User: The target is ferrous iron transport protein A from Bacillota: MRLCEGEVGKTYQVQSMKMAMQTERRLEALGLTPGGHIVVMNKKPRGAMIVKFRGSRFAIGRSMTEKIIVKEASAT

The starting binder is a nanobody: EVQLVESGGGLVQAGGFLRLSCELRGSISSIGSMAWFRQAPGKEREFVAGMDSDGDSTEFVKGRFTISRDNAKSTVYLQMSSLKPEDTAIYFCARVDDNFIPLEDGLYDYWGRGTQVTVSS

Predicted structure:
Amino acid sequence: MRLCEGEVGKTYQVQSMKMAMQTERRLEALGLTPGGHIVVMNKKPRGAMIVKFRGSRFAIGRSMTEKIIVKEASAT
Amino acid sequence: EVQLVESGGGLVQAGGFLRLSCELRGSISSIGSMAWFRQAPGKEREFVAGMDSDGDSTEFVKGRFTISRDNAKSTVYLQMSSLKPEDTAIYFCARVDDNFIPLEDGLYDYWGRGTQVTVSS
């Protein structure tokens, strides 16, 4: 599922990102990588979000939230 | 060398208006994300508003503070309205070379010196 479809209060595991190489490298440096976990803290209209990963909070726009593919981080 | 130069602070009566400016100076290839933080006496520095490189904004002061940007001038603004005494703080401009807005002050690369805003009752 796309991150922009995520629910407030849920944790998701990143599967893939389809964006420019420079942008992916910046996110990797911050710890947002495939297999990493991201918490949806708040949703703004039109798909922008406040998220938390590796203990830090970020506001990210729809152009990114629609390109980050995630799955629910549920117990197996 | 990158510098952030803040201006527009001062003393204002409650209910008043101020417009803060932050000019990004130096050799820089991308605008990045720019944000305003504030620190009241005895408090931790807190996020106020930010704008990413795509122009998406995030504003924490409900309906009273608006962030805007003039890319031709490499300047970001904080329009403050309906000011209250609790808005009294040093306001800092910050920048990071990312296309998203960190809400944690420790993730920003460059900081302005701050401008004092004092709101009297």
């Amino acid at each position: 599922m796309r991150l922009c479809e995520g629910e407030v209060g849920k944790t998701y595991q990143v599967q893939s990102m389809k964006m420019a190489m420079q942008t992916e490298r910046r996110l990797e440096a911050l710890g947002l990588t495939p297999g990493g976990h991201i918490v949806v803290m708040n949703k703004k209209p039109r798909g922008a979000m406040i998220v938390k990963f590796r203990g830090s909070r970020f506001a990210i726009g729809r152009s990114m939230t629609e390109k980050i593919i995630v799955k629910e981080a549920s117990a197996t | 060398e990158v510098q952030l130069v803040e201006s527009g602070g001062g003393l204002v009566q409650a209910g008043g208006f101020l417009r803060l400016s932050c000019e990004l100076r130096g050799s820089i290839s991308s605008i990045g994300s720019m944000a305003w933080f504030r620190q009241a006496p005895g408090k931790e520095r807190e996020f106020v508003a930010g704008m990413d490189s795509d122009g998406d904004s995030t504003e924490f002061v409900k309906g009273r503070f608006t962030i805007s940007r003039d890319n031709a001038k490499s300047t970001v603004y904080l329009q403050m309205s309906s000011l209250k005494p609790e808005d009294t703080a040093i306001y800092f401009c910050a920048r990071v070379d990312d296309n998203f807005i960190p809400l944690e002050d420790g993730l920003y690369d460059y900081w302005g010196r701050g401008t004092q805003v004092t709101v009297s009752s």

Where do they meet?

Model: The binder's CDR2 and CDR3 loops cover target strands carrying K44, A48 to I50 and S56 to I60, and helices carrying R26, L27, L30 and M64. Numbering is sequential along each chain, not by an antibody scheme. All structures and binding outcomes here are computed, not measured.

User: Binder E104 forms a salt bridge with target R57, and binder L107 rests on target F58. Where does the E104R/L107D candidate land relative to the start?

Model: Far below it in predicted binding, with no reliable placement on the target. The changes probably set like charges together and put a carboxylate against an aromatic ring.

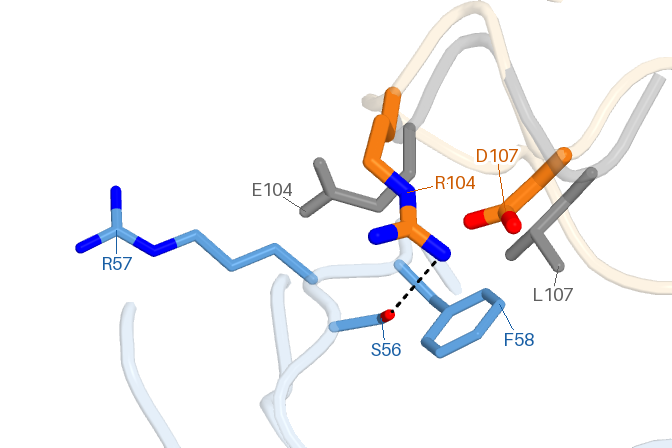
E104R/L107D beside target S56, R57 and F58, with old side chains gray, new ones orange and target residues blue. Here and below, any dashes link polar atoms that lie close in one sampled model; some don't hold up in repeat predictions, and the text doesn't count them.

User: Binder I31 has no steady contact, while T58 hydrogen-bonds to target K44 and touches A59. Does I31T/T58F hold on as well as the start?

Model: Yes, and even better in the predictions, so both changes carry forward. Binder F58 lies against target K44, A48 and A59, plausibly burying more surface. Binder D98 also gains a hydrogen bond to target T23, and binder D109 a salt bridge with target R26.

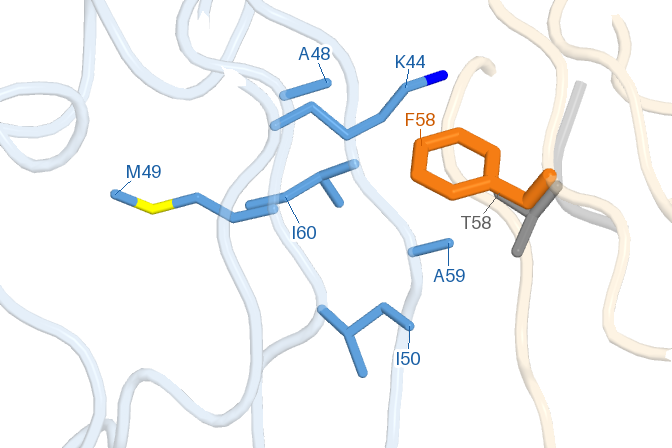
T58F among target K44, A48, I50 and A59.

User: Binder F58 touches target K44, A48 and A59, and binder F100 sits among target R26, L27, L30, F58 and M64. Does binding rise after F58V/F100Y?

Model: No, predicted binding stays flat, and neither change is kept. Valine reaches only target A59, while tyrosine hydrogen-bonds to target R26, possibly compensating.

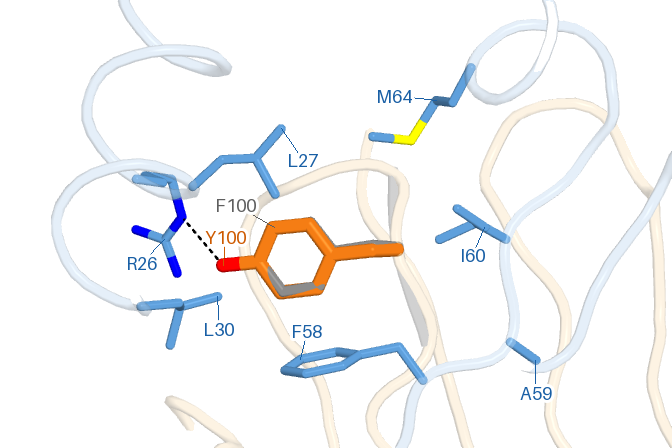
F100Y among target R26, L27, L30, F58 and M64.

User: Binder I101 pairs backbones with target A59, and binder D109 bridges to target R26. Where does I101Y/D109A land relative to the best design so far?

Model: Above it, as computed, and both changes stay. Tyrosine keeps the pairing, though the bridge and binder D98's bond to target T23 disappear. Binder F58 now reaches target M49 and I50, and binder F100 reaches target I60, suggesting a closer overall fit.

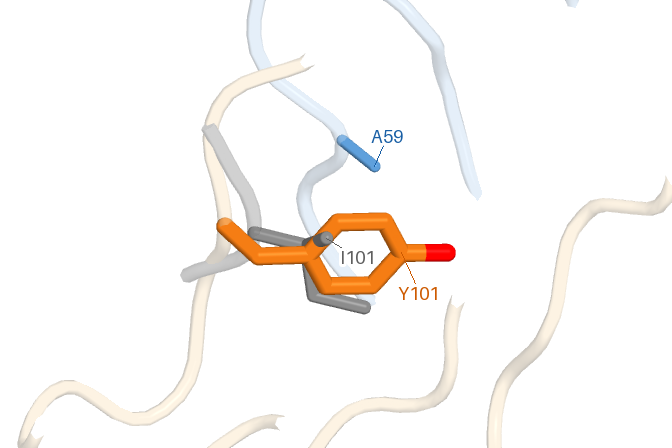
I101Y beside target A59.

User: Binder S57's backbone bonds to target K44, and binder F100 fills the pocket around target L27. Does S57K/F100L hold on as well?

Model: Yes, just as well in the predictions, but it is not adopted. The backbone bond survives, as it needs no particular side chain. Leucine loses target L30 but keeps most pocket contacts, and binder D54 picks up target R62.

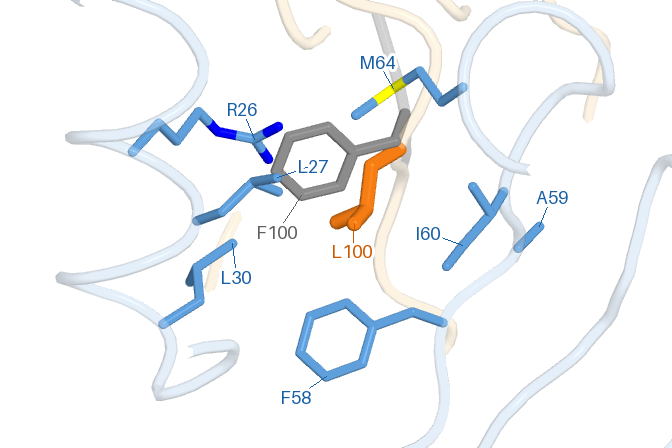
F100L among target R26, L27, L30, I60 and M64.

User: Binder F58 spans target K44, A48, M49, I50 and A59, and binder D98 now forms a salt bridge with target R26. Does binding rise after F58L/D98T?

Model: No, it is predicted to fall. Leucine reaches only target K44 and I50, threonine lacks the salt bridge, and binder S57 loses its backbone bond. Any of these losses could contribute.

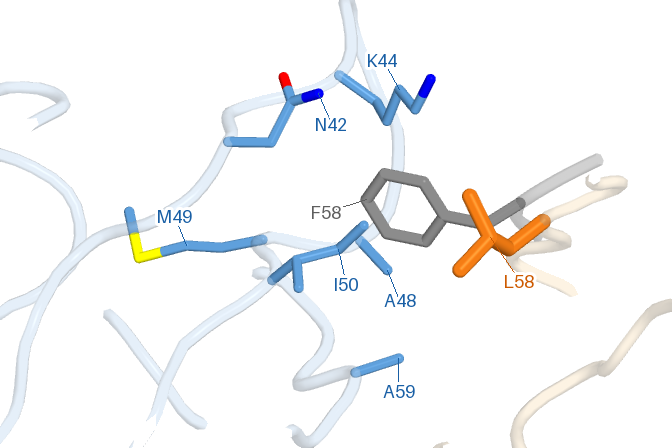
F58L near target K44, A48, M49, I50 and A59.

User: Binder D56 touches target A48 and G61 and bonds to the target R62 backbone. Binder N99 grazes target T23 and M64. Where does D56N/N99S land?

Model: Above the best design so far in predicted binding, so it takes over. Asparagine keeps only target A48, and serine remains peripheral. The contacts do not explain the gain.

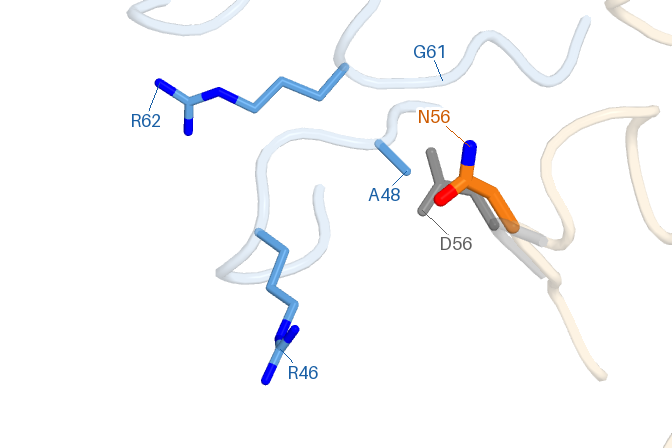
D56N near target A48, G61 and R62.

User: Binder F58 covers the patch around target A48. Binder L103 touches target I50, R57, F58 and A59. Does F58Y/L103V hold on as well?

Model: No, its modelled hold is far weaker. Tyrosine hydrogen-bonds to the target backbone at A48 and M49, while valine loses target F58 and A59. The polar bonds may not repay the lost packing.

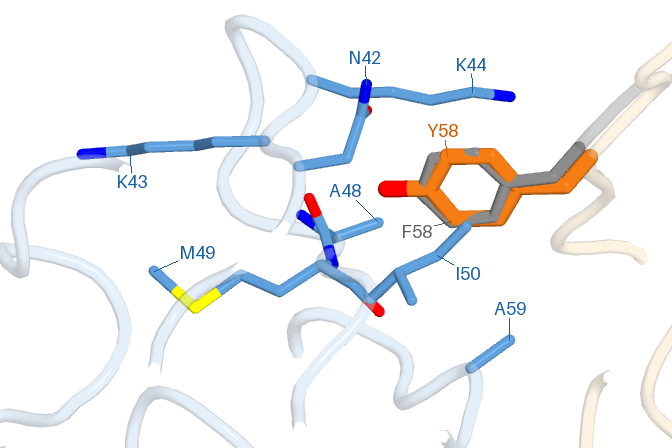
F58Y near target K44, A48, M49, I50 and A59.

User: Binder N56 touches target A48, part of the patch under binder F58. Does binding rise after N56Y/F58V?

Model: No, predicted binding falls sharply. Tyrosine still meets target A48, but valine touches only target I50, and binder S57, F60 and F100 lose contacts. Valine is tolerated in the earlier candidate, so its surroundings or N56Y probably matter.

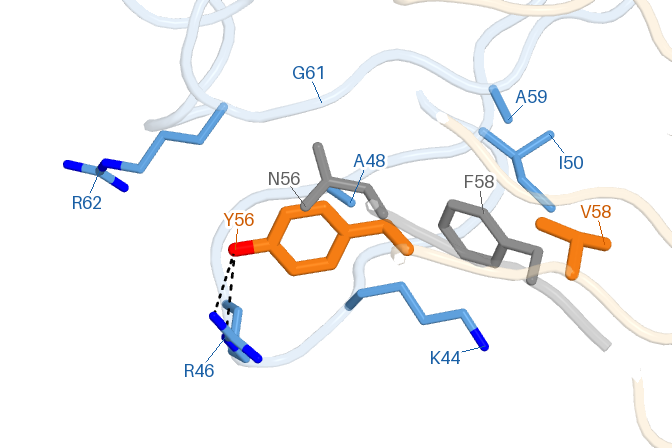
N56Y/F58V near target K44, A48, I50 and A59.

User: Binder D98 pairs with target R26, and binder S99 skims target T23 and M64. Where does D98R/S99N land?

Model: Below the best design so far, by prediction. The salt bridge is gone, and both new residues make only glancing contact. Arginine probably suits the positive target R26 poorly, although binder D97 gains a backbone bond there.

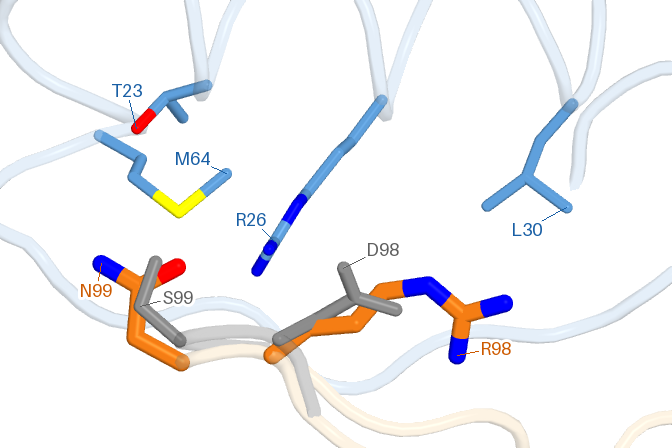
D98R/S99N near target T23, R26, L30 and M64.

User: Binder F58 and Y101 both lean on target A59. Does F58Y/Y101S hold on as well?

Model: No, it is expected to hold less well. Binder Y58 bonds to the target G61 backbone but retains only A59 from its old patch. Serine keeps the backbone pairing without the packing. Reduced nonpolar contact is a likely cause.

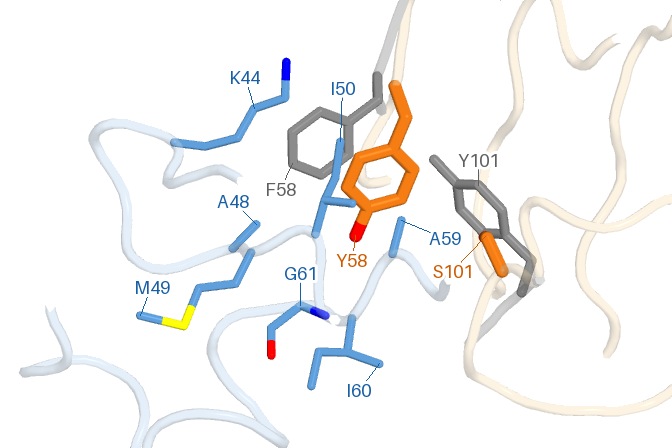
F58Y/Y101S near target K44, I50, A59 and G61.

User: Binder P102 and L103 both touch target F58, and the leucine pairs backbones with target R57. Does binding rise after P102K/L103K?

Model: No, computed binding drops steeply, and no dependable complex emerges. Burying lysines against this largely nonpolar surface is probably costly.

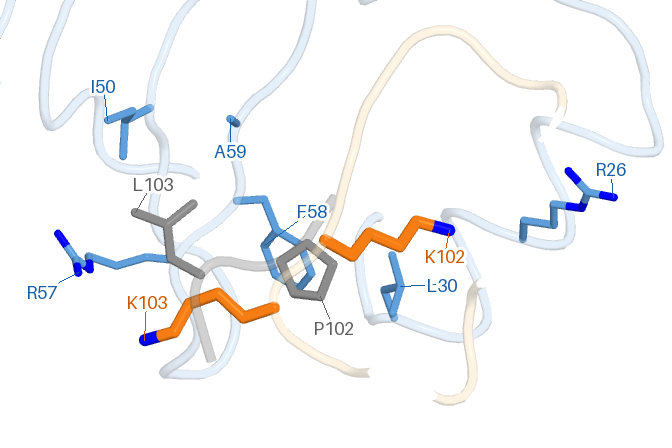
P102K/L103K near target I50, R57, F58 and A59.

User: Binder N56 meets target A48, and binder Y101 meets target A59. Where does N56D/Y101I, which restores their starting residues, land?

Model: Far below the best design so far, as predicted. Aspartate only brushes target G61 and R62. Isoleucine keeps the local contacts, but binder F58 loses target M49 and I50, and binder F100 loses target I60. Binder Y101 may therefore help seat those rings.

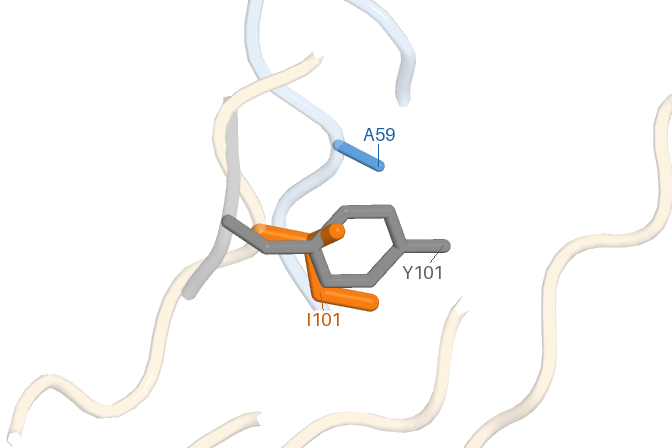
Y101I beside target A59.

User: Binder Y101 and L103 pair backbones with target A59 and R57, respectively. Does Y101Q/L103F hold on as well?

Model: No, its predicted hold is much weaker. Both pairings persist, but the new phenylalanine misses target F58, and binder F58 and F60 lose target I50. Backbone pairing seems insufficient without side chains that fit.

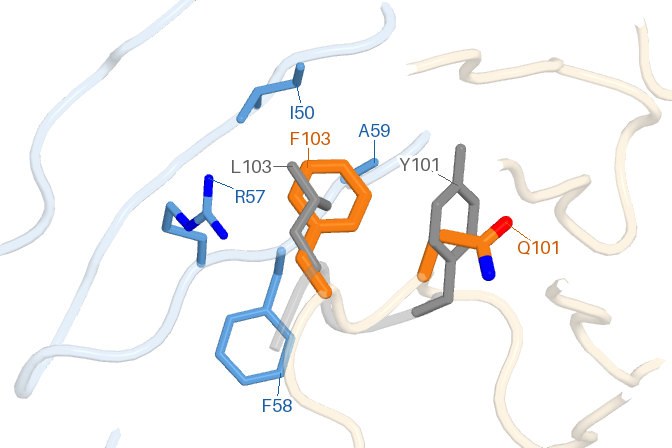
Y101Q/L103F near target I50, R57, F58 and A59.

User: Binder F58 covers the strands around target I50, and binder F100 occupies the pocket by target L27. Does binding rise after F58W/F100Y?

Model: No, it stays flat in the predictions, so both phenylalanines remain. Tryptophan trades target A48 and A59 for N42 and K43, while tyrosine keeps target L27, L30, F58 and M64. Both sites appear to accommodate a larger aromatic.

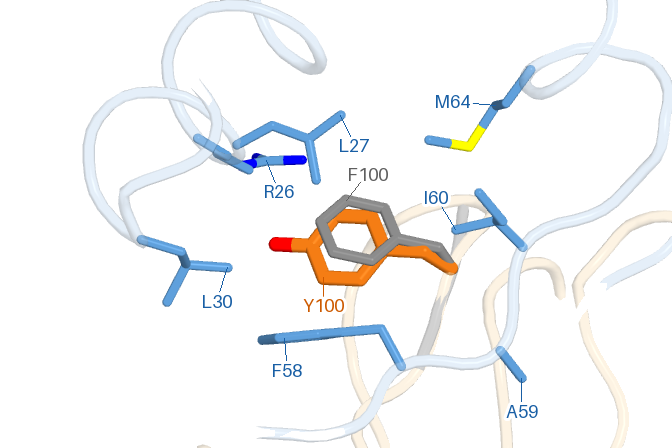
F100Y among target R26, L27, L30, F58 and M64.

User: Binder F58 and Y101 share target A59 as a contact. Where does F58L/Y101H land?

Model: Far below the best design so far, as computed, with no trustworthy binding arrangement. Shrinking both side chains may undermine packing across the strands.

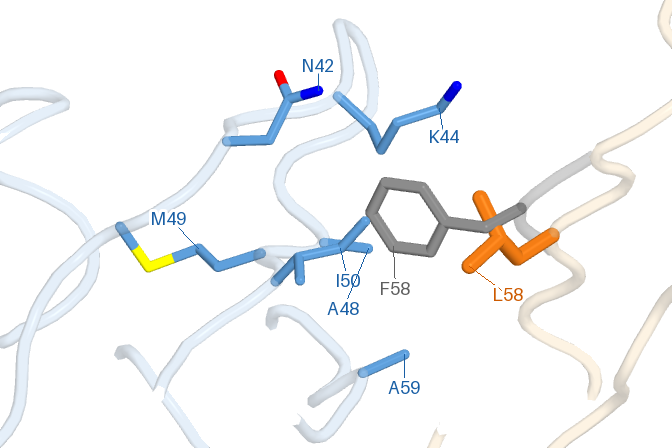
F58L near target K44, A48, I50 and A59.

User: Binder N56 touches target A48, and binder L103 nestles among target I50, R57, F58 and A59. Does N56Q/L103S hold on as well?

Model: No, it is predicted to hold far less well, and its position is uncertain. Small, polar serine probably cannot replace leucine's packing, though glutamine may contribute too.

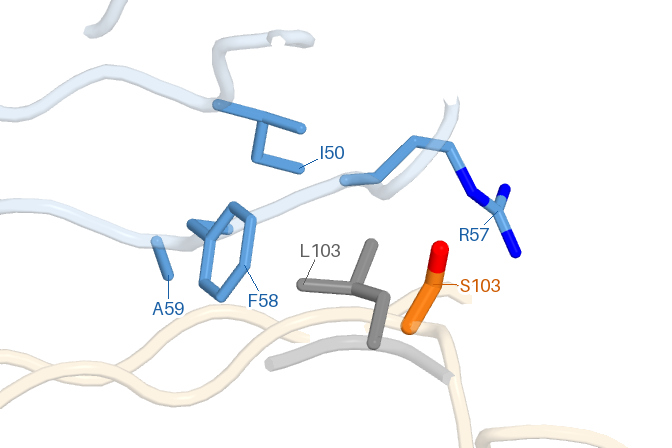
L103S, laid onto the earlier design's pose, near target I50, R57, F58 and A59.

User: Binder N56 and Y101 contact target A48 and A59, respectively. Does binding rise after N56Q/Y101V?

Model: No, modelled binding falls a long way. Glutamine hardly reaches the target, while valine keeps target A59. Binder F58 gains target I60 but loses M49 and I50, and binder F100 loses target I60, again suggesting indirect support from the tyrosine.

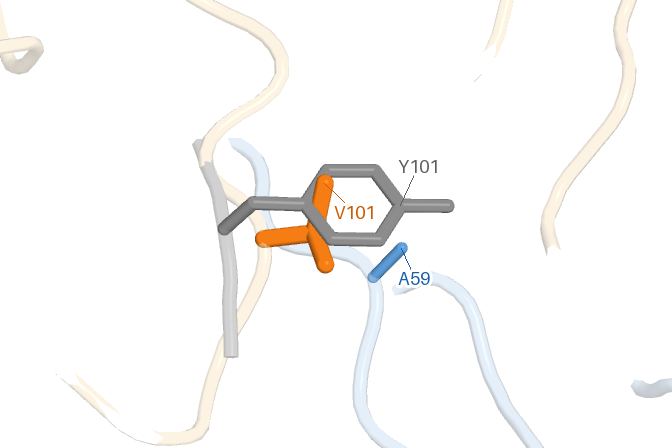
Y101V beside target A59.

User: Binder S57 bonds to target K44. Binder E104 touches target S56 and holds target R57 by a salt bridge and a hydrogen bond. Where does S57L/E104S land?

Model: Below the best design so far in predicted binding. Leucine preserves the backbone bond, but serine scarcely reaches target S56 and R57, making the lost glutamate the likelier cause.

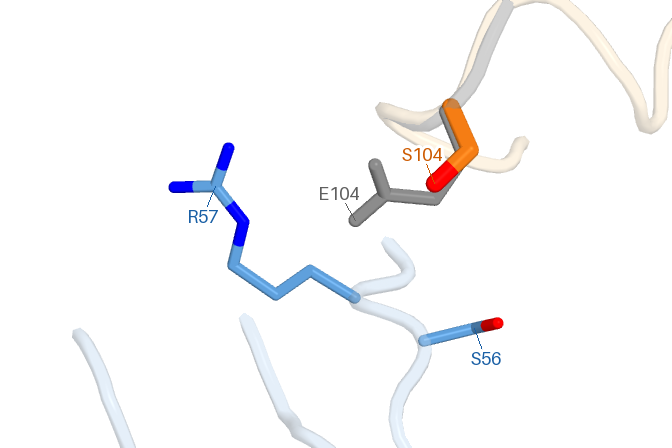
E104S beside target S56 and R57.

User: Which design is best overall?

Model: The one carrying I31T/D56N/T58F/N99S/I101Y/D109A, which has a confidently modelled interface and is predicted to bind far better than the start: EVQLVESGGGLVQAGGFLRLSCELRGSISSTGSMAWFRQAPGKEREFVAGMDSDGNSFEFVKGRFTISRDNAKSTVYLQMSSLKPEDTAIYFCARVDDSFYPLEDGLYAYWGRGTQVTVSS

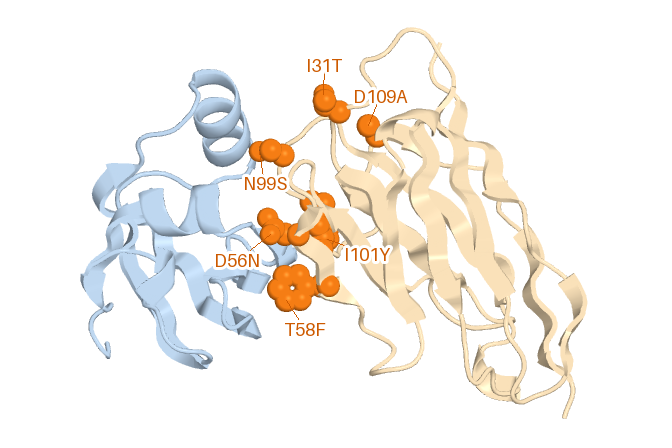
The final complex, with the target pale blue, the binder pale orange and changed side chains as orange spheres.

User: What does this target want from a binder?

Model: The predictions favor a CDR3 that pairs backbones with target R57 and A59, surrounded by nonpolar packing. On the binder, that means tyrosine at 101, leucine at 103, and P102 and L107 against target F58. Binder position 100 takes phenylalanine, with leucine or tyrosine tolerated. In CDR2, they favor asparagine at 56 and phenylalanine, or perhaps tryptophan, at 58. Acidic binder residues at 98 and 104 complement target R26 and R57.

They disfavor removing those acids, adding charge at binder 102, 103 or 107, replacing Y101 or L103, and putting leucine or tyrosine at 58. Because the changes come in pairs, each single-position preference remains an inference.